# Shaping a nanobody against a Sphingopyxis toxin

A largely helical surface that mixes nonpolar and charged side chains poses a double problem: a binder must cover the greasy groups without stranding charges away from water and partners. The site on this toxin from Sphingopyxis is such a surface, and the binder is a nanobody (VHH). Every structure and binding effect described here is computed, not measured.

Target sequence, possibly one domain of the toxin: MTRYTLSPAAKHDITEIWLYTADQWGVDQADEYVRQIEDNLYKVAVGLRIAQPFDRHWKIRSGHHLCVFSKAADHKIHVIRILHERMDIPSQERP

Starting nanobody: DVQLQESGGGSVQAGGSLTLSCTASGLVDTIYRMGWYRQAPGKERELIATIFLDGPIYYKDSVQGRFIITRDNTGDNTKSTVTLQMNRLKPEDTAVYYCNTFEGYYGPDTWGQGTRVTVSS

Co-folded model of the target and the binder:
């Protein structure tokens, strides 16, 4: 029984997080980091972790990322995006 | 369930090439990524190449530029085949190579039986 689902955008977000982490710190760290994201999503779905309201949705933190999700029927969650927790981008990279 | 069938491997002199193939069958639309791990004698198993179903590819630095992973999307949607072209092989590439499928972050790991690759000087 699946407790959460990922939108196409959230699947891409996880793939990019895994690739970035693997490039910076290696595959074992990337696997562990993404598994922690999954574990936190599972904990929210089963009621072991409380999410915060975020716009018309909900959010939780996992490491340096925010998982944005909606609540669905039957105690499932639908993950919309997995975004970096803050914009720490230098001004010269702005359009 | 997913079942894996591996092929390829063998012995080659340094500088040679080998091609490994891995075909996943069964519930293949649940697979997020497919790839190859290898384990040399006395070493831990390591991921060397993987391809995500949405396109991105990872290579370990020691094989980047020499190994090429490709996915065959032939239109038989009951199977997914991944090929690893290994070029400019070195003695340190000697290992047992394992195909692996990843069916999601809470899904089961499916592993091939292993394919021996020996690269002699």
């Amino acid at each position: 029984m699946t407790r959460y689902t990922l939108s196409p955008a959230a699947k891409h977000d996880i793939t990019e997080i895994w690739l970035y982490t693997a490039d910076q710190w290696g595959v074992d760290q990337a696997d562990e980091y993404v598994r922690q994201i999954e574990d936190n999503l599972y904990k929210v779905a089963v009621g072991l972790r409380i999410a915060q309201p975020f716009d018309r949705h909900w959010k939780i933190r996992s490491g340096h990322h925010l998982c944005v999700f909606s609540k669905a029927a039957d105690h499932k969650i639908h993950v919309i995006r997995i975004l970096h927790e803050r914009m720490d981008i230098p001004s010269q990279e702005r359009p | 369930d997913v079942q894996l069938q591996e092929s390829g491997g063998g012995s080659v002199q340094a500088g040679g090439s080998l091609t490994l193939s891995c075909t996943a069958s069964g519930l293949v639309d649940t697979i997020y990524r497919m790839g190859w791990y290898r384990q040399a004698p006395g070493k831990e198993r390591e991921l060397i190449a993987t391809i995500f179903l949405d396109g991105p590819i990872y290579y370990k630095d020691s094989v980047q530029g020499r190994f090429i992973i490709t996915r065959d999307n032939t239109g038989d949607n009951t199977k997914s085949t991944v090929t690893l072209q290994m070029n400019r092989l070195k003695p340190e590439d000697t290992a047992v190579y394992y195909c692996n499928t990843f069916e999601g972050y809470y899904g089961p790991d499916t592993w091939g039986q292993g394919t021996r690759v020996t690269v002699s000087s």

Residues are numbered sequentially along each chain, not by an antibody convention. At the start, CDR1, CDR2 and the binder's framework residue L47 gather around target W18, while CDR3 reaches target Y4, E38, D39 and Y42. Each candidate is compared with the parent sequence, the best design up to that point.

## 1. R33N

Binder R33, in CDR1, lies against target W18 and forms a salt bridge with target D31. Replacing it with asparagine is expected to hurt binding. N33 makes no lasting contact, although binder Y32 gains a hydrogen bond to target E38. The short, neutral amide probably lacks the reach and charge to do arginine's work.

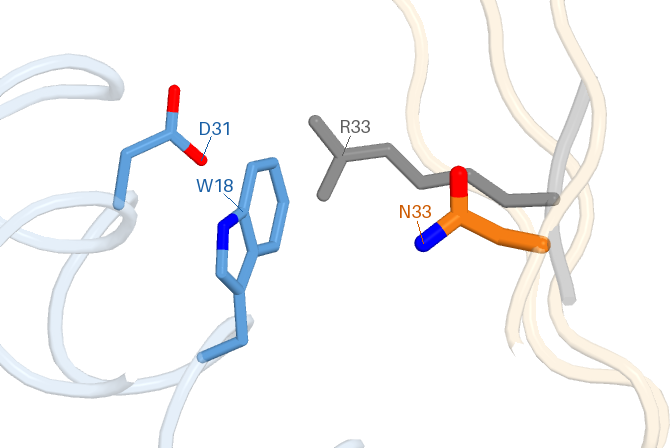
R33N beside target W18 and D31, with the old side chain gray, the new one orange and target residues blue. Here and below, any dashes link polar atoms that lie close in one sampled model; some don't hold up in repeat predictions, and the text doesn't count them.

## 2. D54F+I57G

In CDR2, D54 grazes target H12 and T15, and I57 grazes target L19. Together, these substitutions are predicted to hurt. F54 rests against target K11 and H12, but G57 has no stable contact, binder L47 loses target W18, and binder P56 loses target T15. Glycine may loosen the loop, though neither substitution is tested alone.

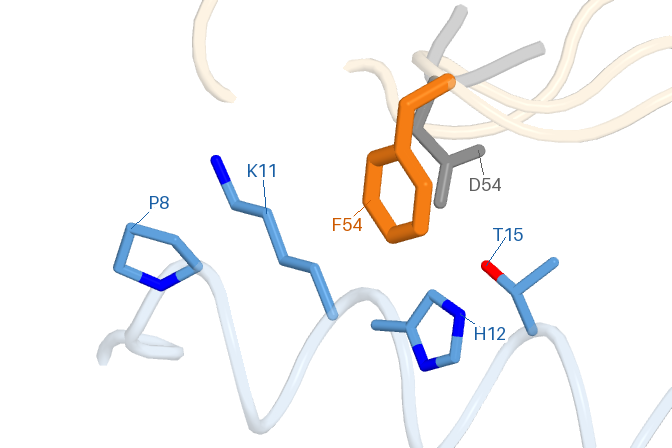
D54F with target P8, K11, H12 and T15.

## 3. D54E+Y58D

This candidate lengthens the acid near target H12 and T15 and replaces binder Y58, whose ring covers target W18 and V27. The pair is expected to hurt badly. No reliable bound arrangement emerges, so there are no new contacts to inspect. Placing a carboxylate against nonpolar side chains is a plausible cause, but D54E may contribute.

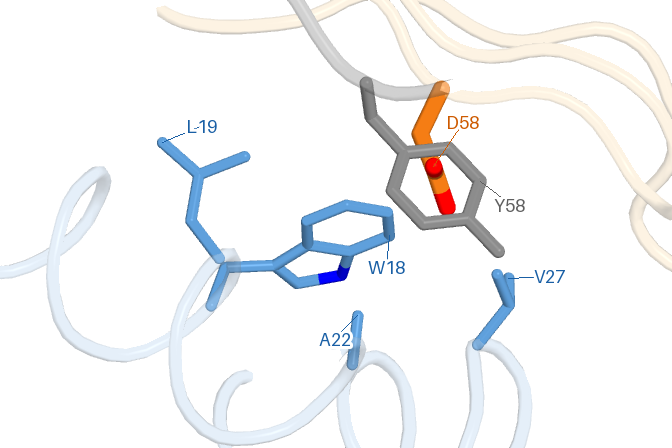
Y58D with target W18, L19, A22 and V27.

## 4. Y58I

Here the CDR2 tyrosine over target W18 and V27 is the only residue changed. Isoleucine is expected to hurt severely, and the binder can no longer be placed with confidence. Nonpolar character alone seems insufficient: a side chain branched close to the backbone probably cannot match the ring's reach and flat surface.

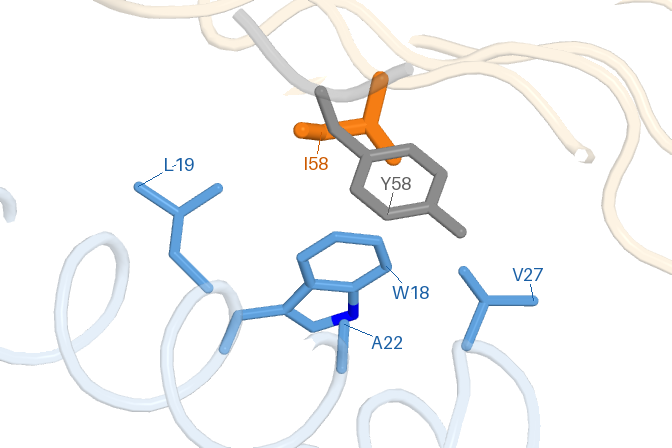
Y58I with target W18, L19, A22 and V27.

## 5. Y58L+Y105H

Binder Y58 meets target W18 and V27, while Y105 in CDR3 leans on target E38 and makes a backbone hydrogen bond to it. Changing both is predicted to hurt. L58 keeps target W18 but loses V27, H105 only skims target T2 and Y4, and binder Y32 gains a hydrogen bond to target E38. Contact thins at both substituted positions, so either could be responsible.

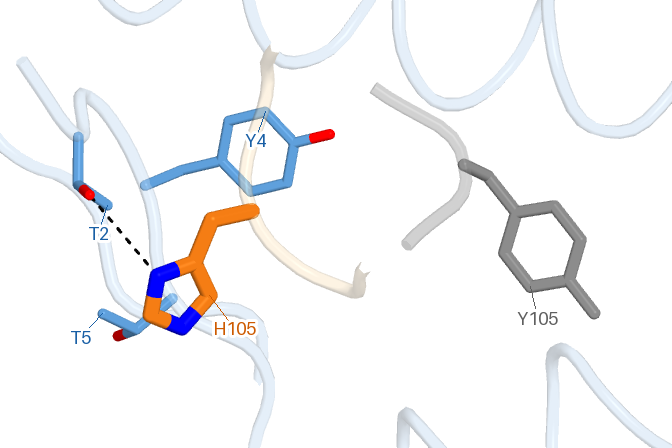
Y105H near target T2, Y4 and T5, with the old binder laid onto the new pose.

## 6. Y106I

Y106, in CDR3, sits against target Y4 and Y42 and hydrogen-bonds to target D39. Isoleucine is expected to make little difference, and the parent sequence stays. I106 trades those contacts for packing against target E38. Either this compensates, or the tyrosine contributes less than its contacts suggest.

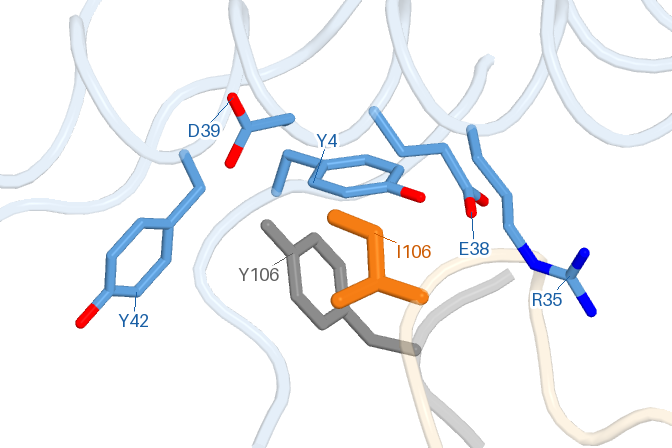
Y106I with target Y4, R35, E38, D39 and Y42.

## 7. D54S

Binder D54, in light contact with target H12 and T15, becomes a small, neutral serine. The substitution is expected to hurt. S54 retains only a glancing contact with target T15. So small a change in contacts explains little, but the carboxylate may offer a polar interaction that a hydroxyl cannot reproduce.

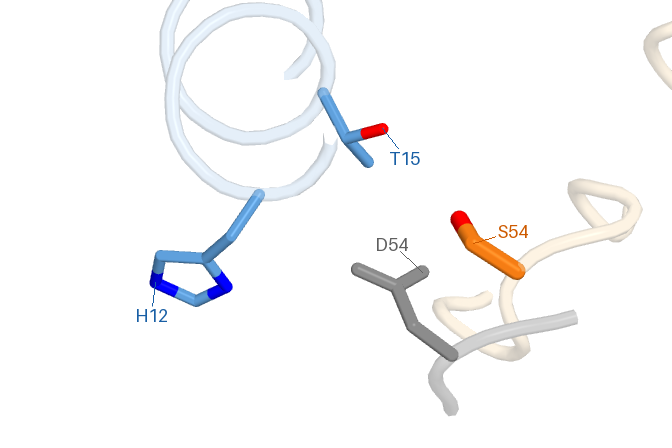
D54S with target H12 and T15.

## 8. F52M

The ring of F52, in CDR2, nestles among target T15, W18 and L19. Methionine here is predicted to hurt greatly. The complex has no dependable geometry from which to read contacts. A flexible chain is probably a poor replacement for a rigid ring spanning neighboring helical turns, even though both are hydrophobic.

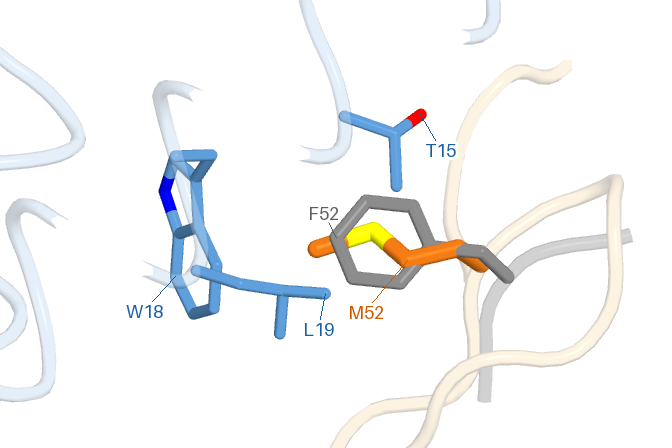
F52M with target T15, W18 and L19.

## 9. R33Q+Y106T

Binder R33 engages target W18 and D31, and binder Y106 engages target Y4, D39 and Y42. Substituting both is expected to hurt a great deal. No trustworthy binding mode is found. Loss of the salt bridge is a reasonable suspect, given R33N, but this candidate cannot separate the two effects.

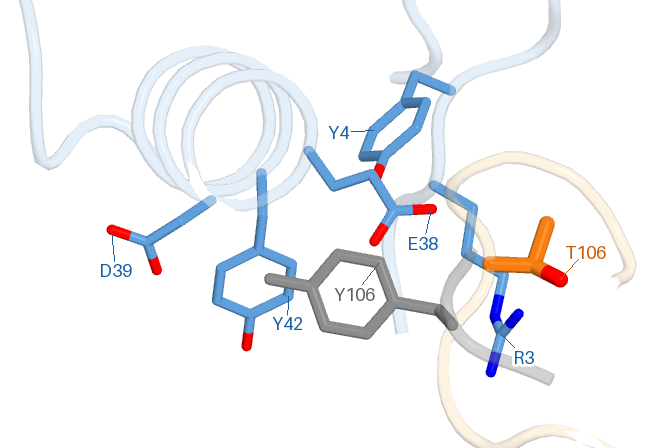
Y106T with target R3, Y4, E38, D39 and Y42.

## 10. D54L

Leucine resembles aspartate in shape but removes the charge from binder D54, at the edge of target H12 and T15. The exchange is expected to hurt. L54 settles against target K11 instead. Since serine also falls short, something particular to aspartate, perhaps its charge, seems more valuable than added packing.

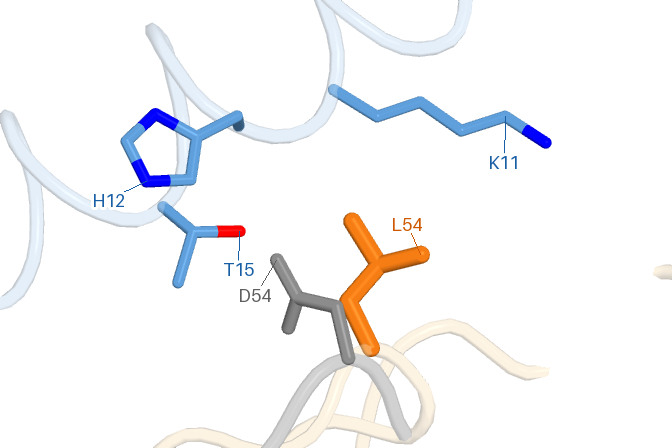
D54L with target K11, H12 and T15.

## 11. Y32F+L53F

Y32 in CDR1 just brushes target K11, and L53 in CDR2 has no persistent contact. Phenylalanine at both positions is expected to help, and this candidate becomes the parent sequence.

F32 now lies against target I14, T15 and W18, while F53 meets target K11. Removing the hydroxyl may let the ring at position 32 enter a nonpolar environment without the cost of burying a polar group. F53 may exploit the hydrocarbon stretch of the lysine. The credit belongs to the pair, since neither change is isolated.

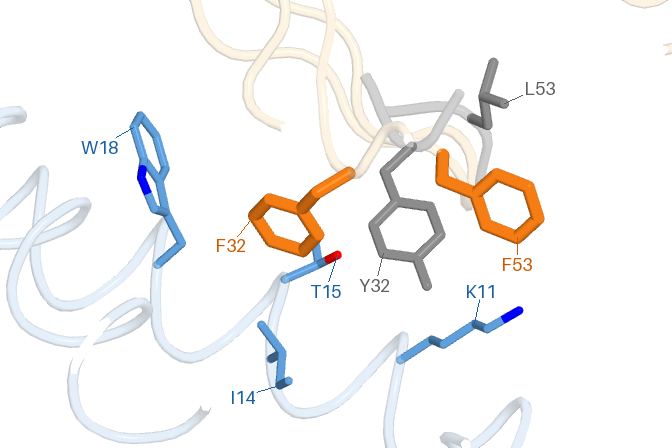
Y32F+L53F with target K11, I14, T15 and W18.

## 12. I57N

Binder I57 makes only marginal contact with target L19. Asparagine in its place is predicted to hurt. N57 holds no contact of its own, although binder Y58 gains target L19. The contacts do not readily explain the result; isoleucine may help support the shape of CDR2.

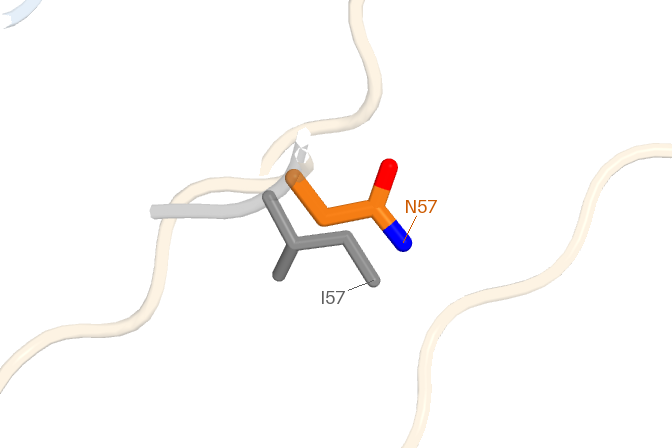
I57N, with no target residue close enough to be drawn.

## 13. Y105D

In the current parent sequence, Y105 hydrogen-bonds to target E38 through its backbone. Aspartate is expected neither to help nor to hurt, and is not carried forward.

D105 contacts target T2 and Y4, hydrogen-bonds to target T2 and the backbone of R3, and uses its own backbone to bond to target Y4. Binder Y106 gains packing and a hydrogen bond with target D39, and binder G107 gains a backbone hydrogen bond to target R35. These additions may only repay the cost of stripping water from polar groups.

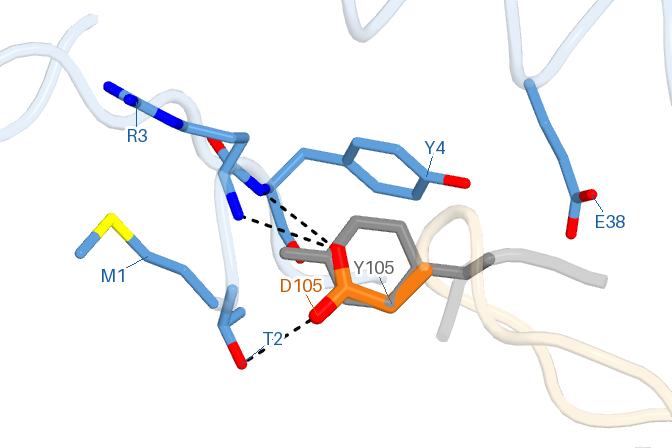
Y105D with target M1, T2, R3, Y4 and E38.

## 14. D54Q+Y105Q

Binder D54 now hydrogen-bonds to target H12 and T15 and rests on the latter, while binder Y105 has its backbone bond to target E38. The two glutamines are expected to hurt. Q54 gives up its hydrogen bonds and lies against target K11, whereas Q105 keeps the backbone bond and adds target Y4. Position 54 is the likelier cause, judging from the serine and leucine variants.

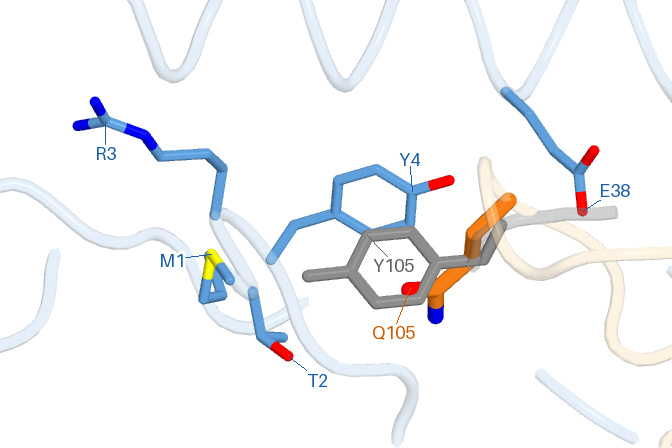
Y105Q with target M1, T2, R3, Y4 and E38.

## 15. G104S

G104, in CDR3, makes faint contact with target E38. Serine is predicted to help, so it joins the parent sequence. S104 still only grazes target E38, but binder Y106 gains a hydrogen bond to target D39 and packing against target D39 and Y42. The benefit may be indirect, since serine allows fewer backbone conformations than glycine and could steady the loop.

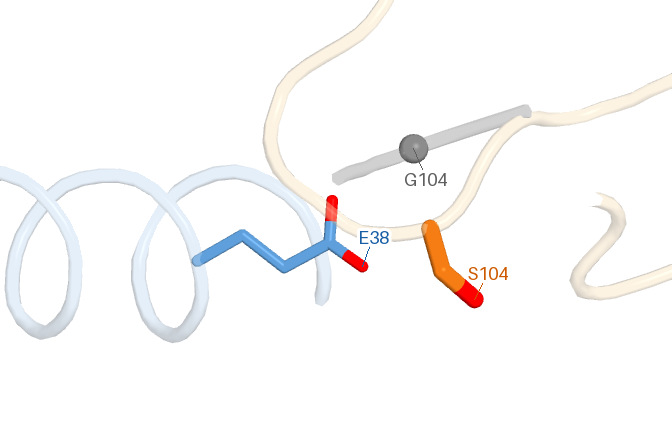
G104S with target E38.

## 16. Y106T

Binder Y106 enters this comparison hydrogen-bonded to target D39 and nestled against target D39 and Y42. With threonine, predicted binding is essentially unchanged, and the parent sequence is kept. T106 merely skims target R35 and E38, while binder R33 regains packing with target W18. As with isoleucine, the ring appears dispensable, which points toward R33Q in candidate 9, although the parent sequence there is different.

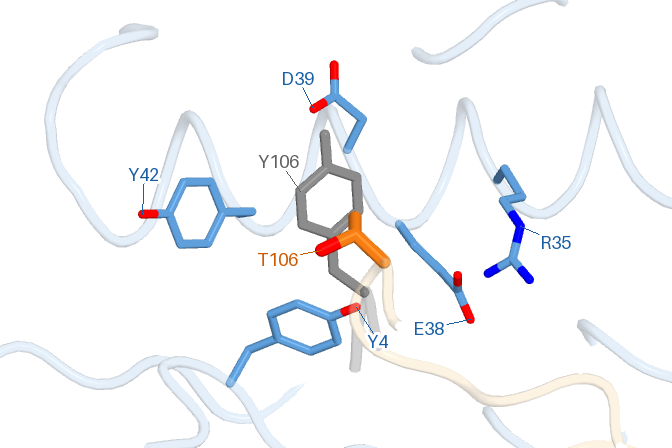
Y106T with target Y4, R35, E38, D39 and Y42.

## 17. P56S

P56, in CDR2, rests against target T15. Exchanging it for serine is expected to help, and the substitution is kept. S56 lightly contacts target H12, T15, E16 and L19. Binder F32 trades target I14 for V34, binder F53 picks up target I14, and binder R33 regains target W18, while binder Y106 loses target Y42. Releasing proline's backbone constraint may let the surrounding side chains seat better.

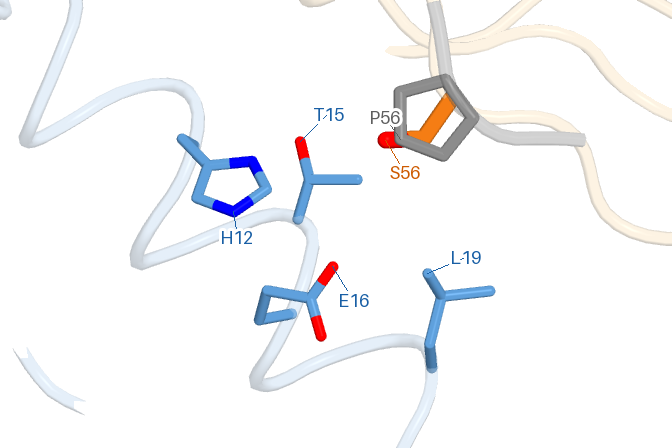
P56S with target H12, T15, E16 and L19.

## What this target wants from a binder

The best design overall is candidate 17, which carries Y32F+L53F+P56S+G104S. Together these substitutions are expected to help greatly relative to the start, and the interface is modelled with confidence.

Final nanobody: DVQLQESGGGSVQAGGSLTLSCTASGLVDTIFRMGWYRQAPGKERELIATIFFDGSIYYKDSVQGRFIITRDNTGDNTKSTVTLQMNRLKPEDTAVYYCNTFESYYGPDTWGQGTRVTVSS

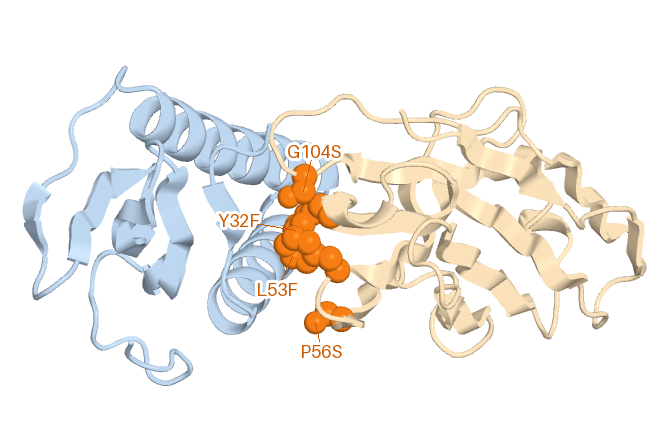
The whole final complex, with the target pale blue, the binder pale orange and side chains that differ from the start as orange spheres.

The predictions favor aromatic cover for the surface around target W18. Binder F32, F52 and Y58 surround that residue together with L47, and binder F53 extends the cover to target L6, K11 and I14. They also favor two charges in the binder: arginine at 33, paired with target D31, and aspartate at 54, hydrogen-bonded to target H12.

CDR3 serves the more polar end of the site. In the final model, target R35 meets binder F102, the backbones of binder E103 and G107, and a salt bridge from binder D109, though none of these positions is varied. Target E38 hydrogen-bonds to binder S104 and the backbone of binder Y105. Serine is favored over glycine at binder position 104, as it is over proline at 56, while 105 tolerates aspartate and 106 tolerates isoleucine or threonine.

The predictions argue against replacing the binder's rings at 52 and 58 with nonaromatic side chains, neutralizing R33 or D54, and exchanging I57 for asparagine, however modest its contact appears.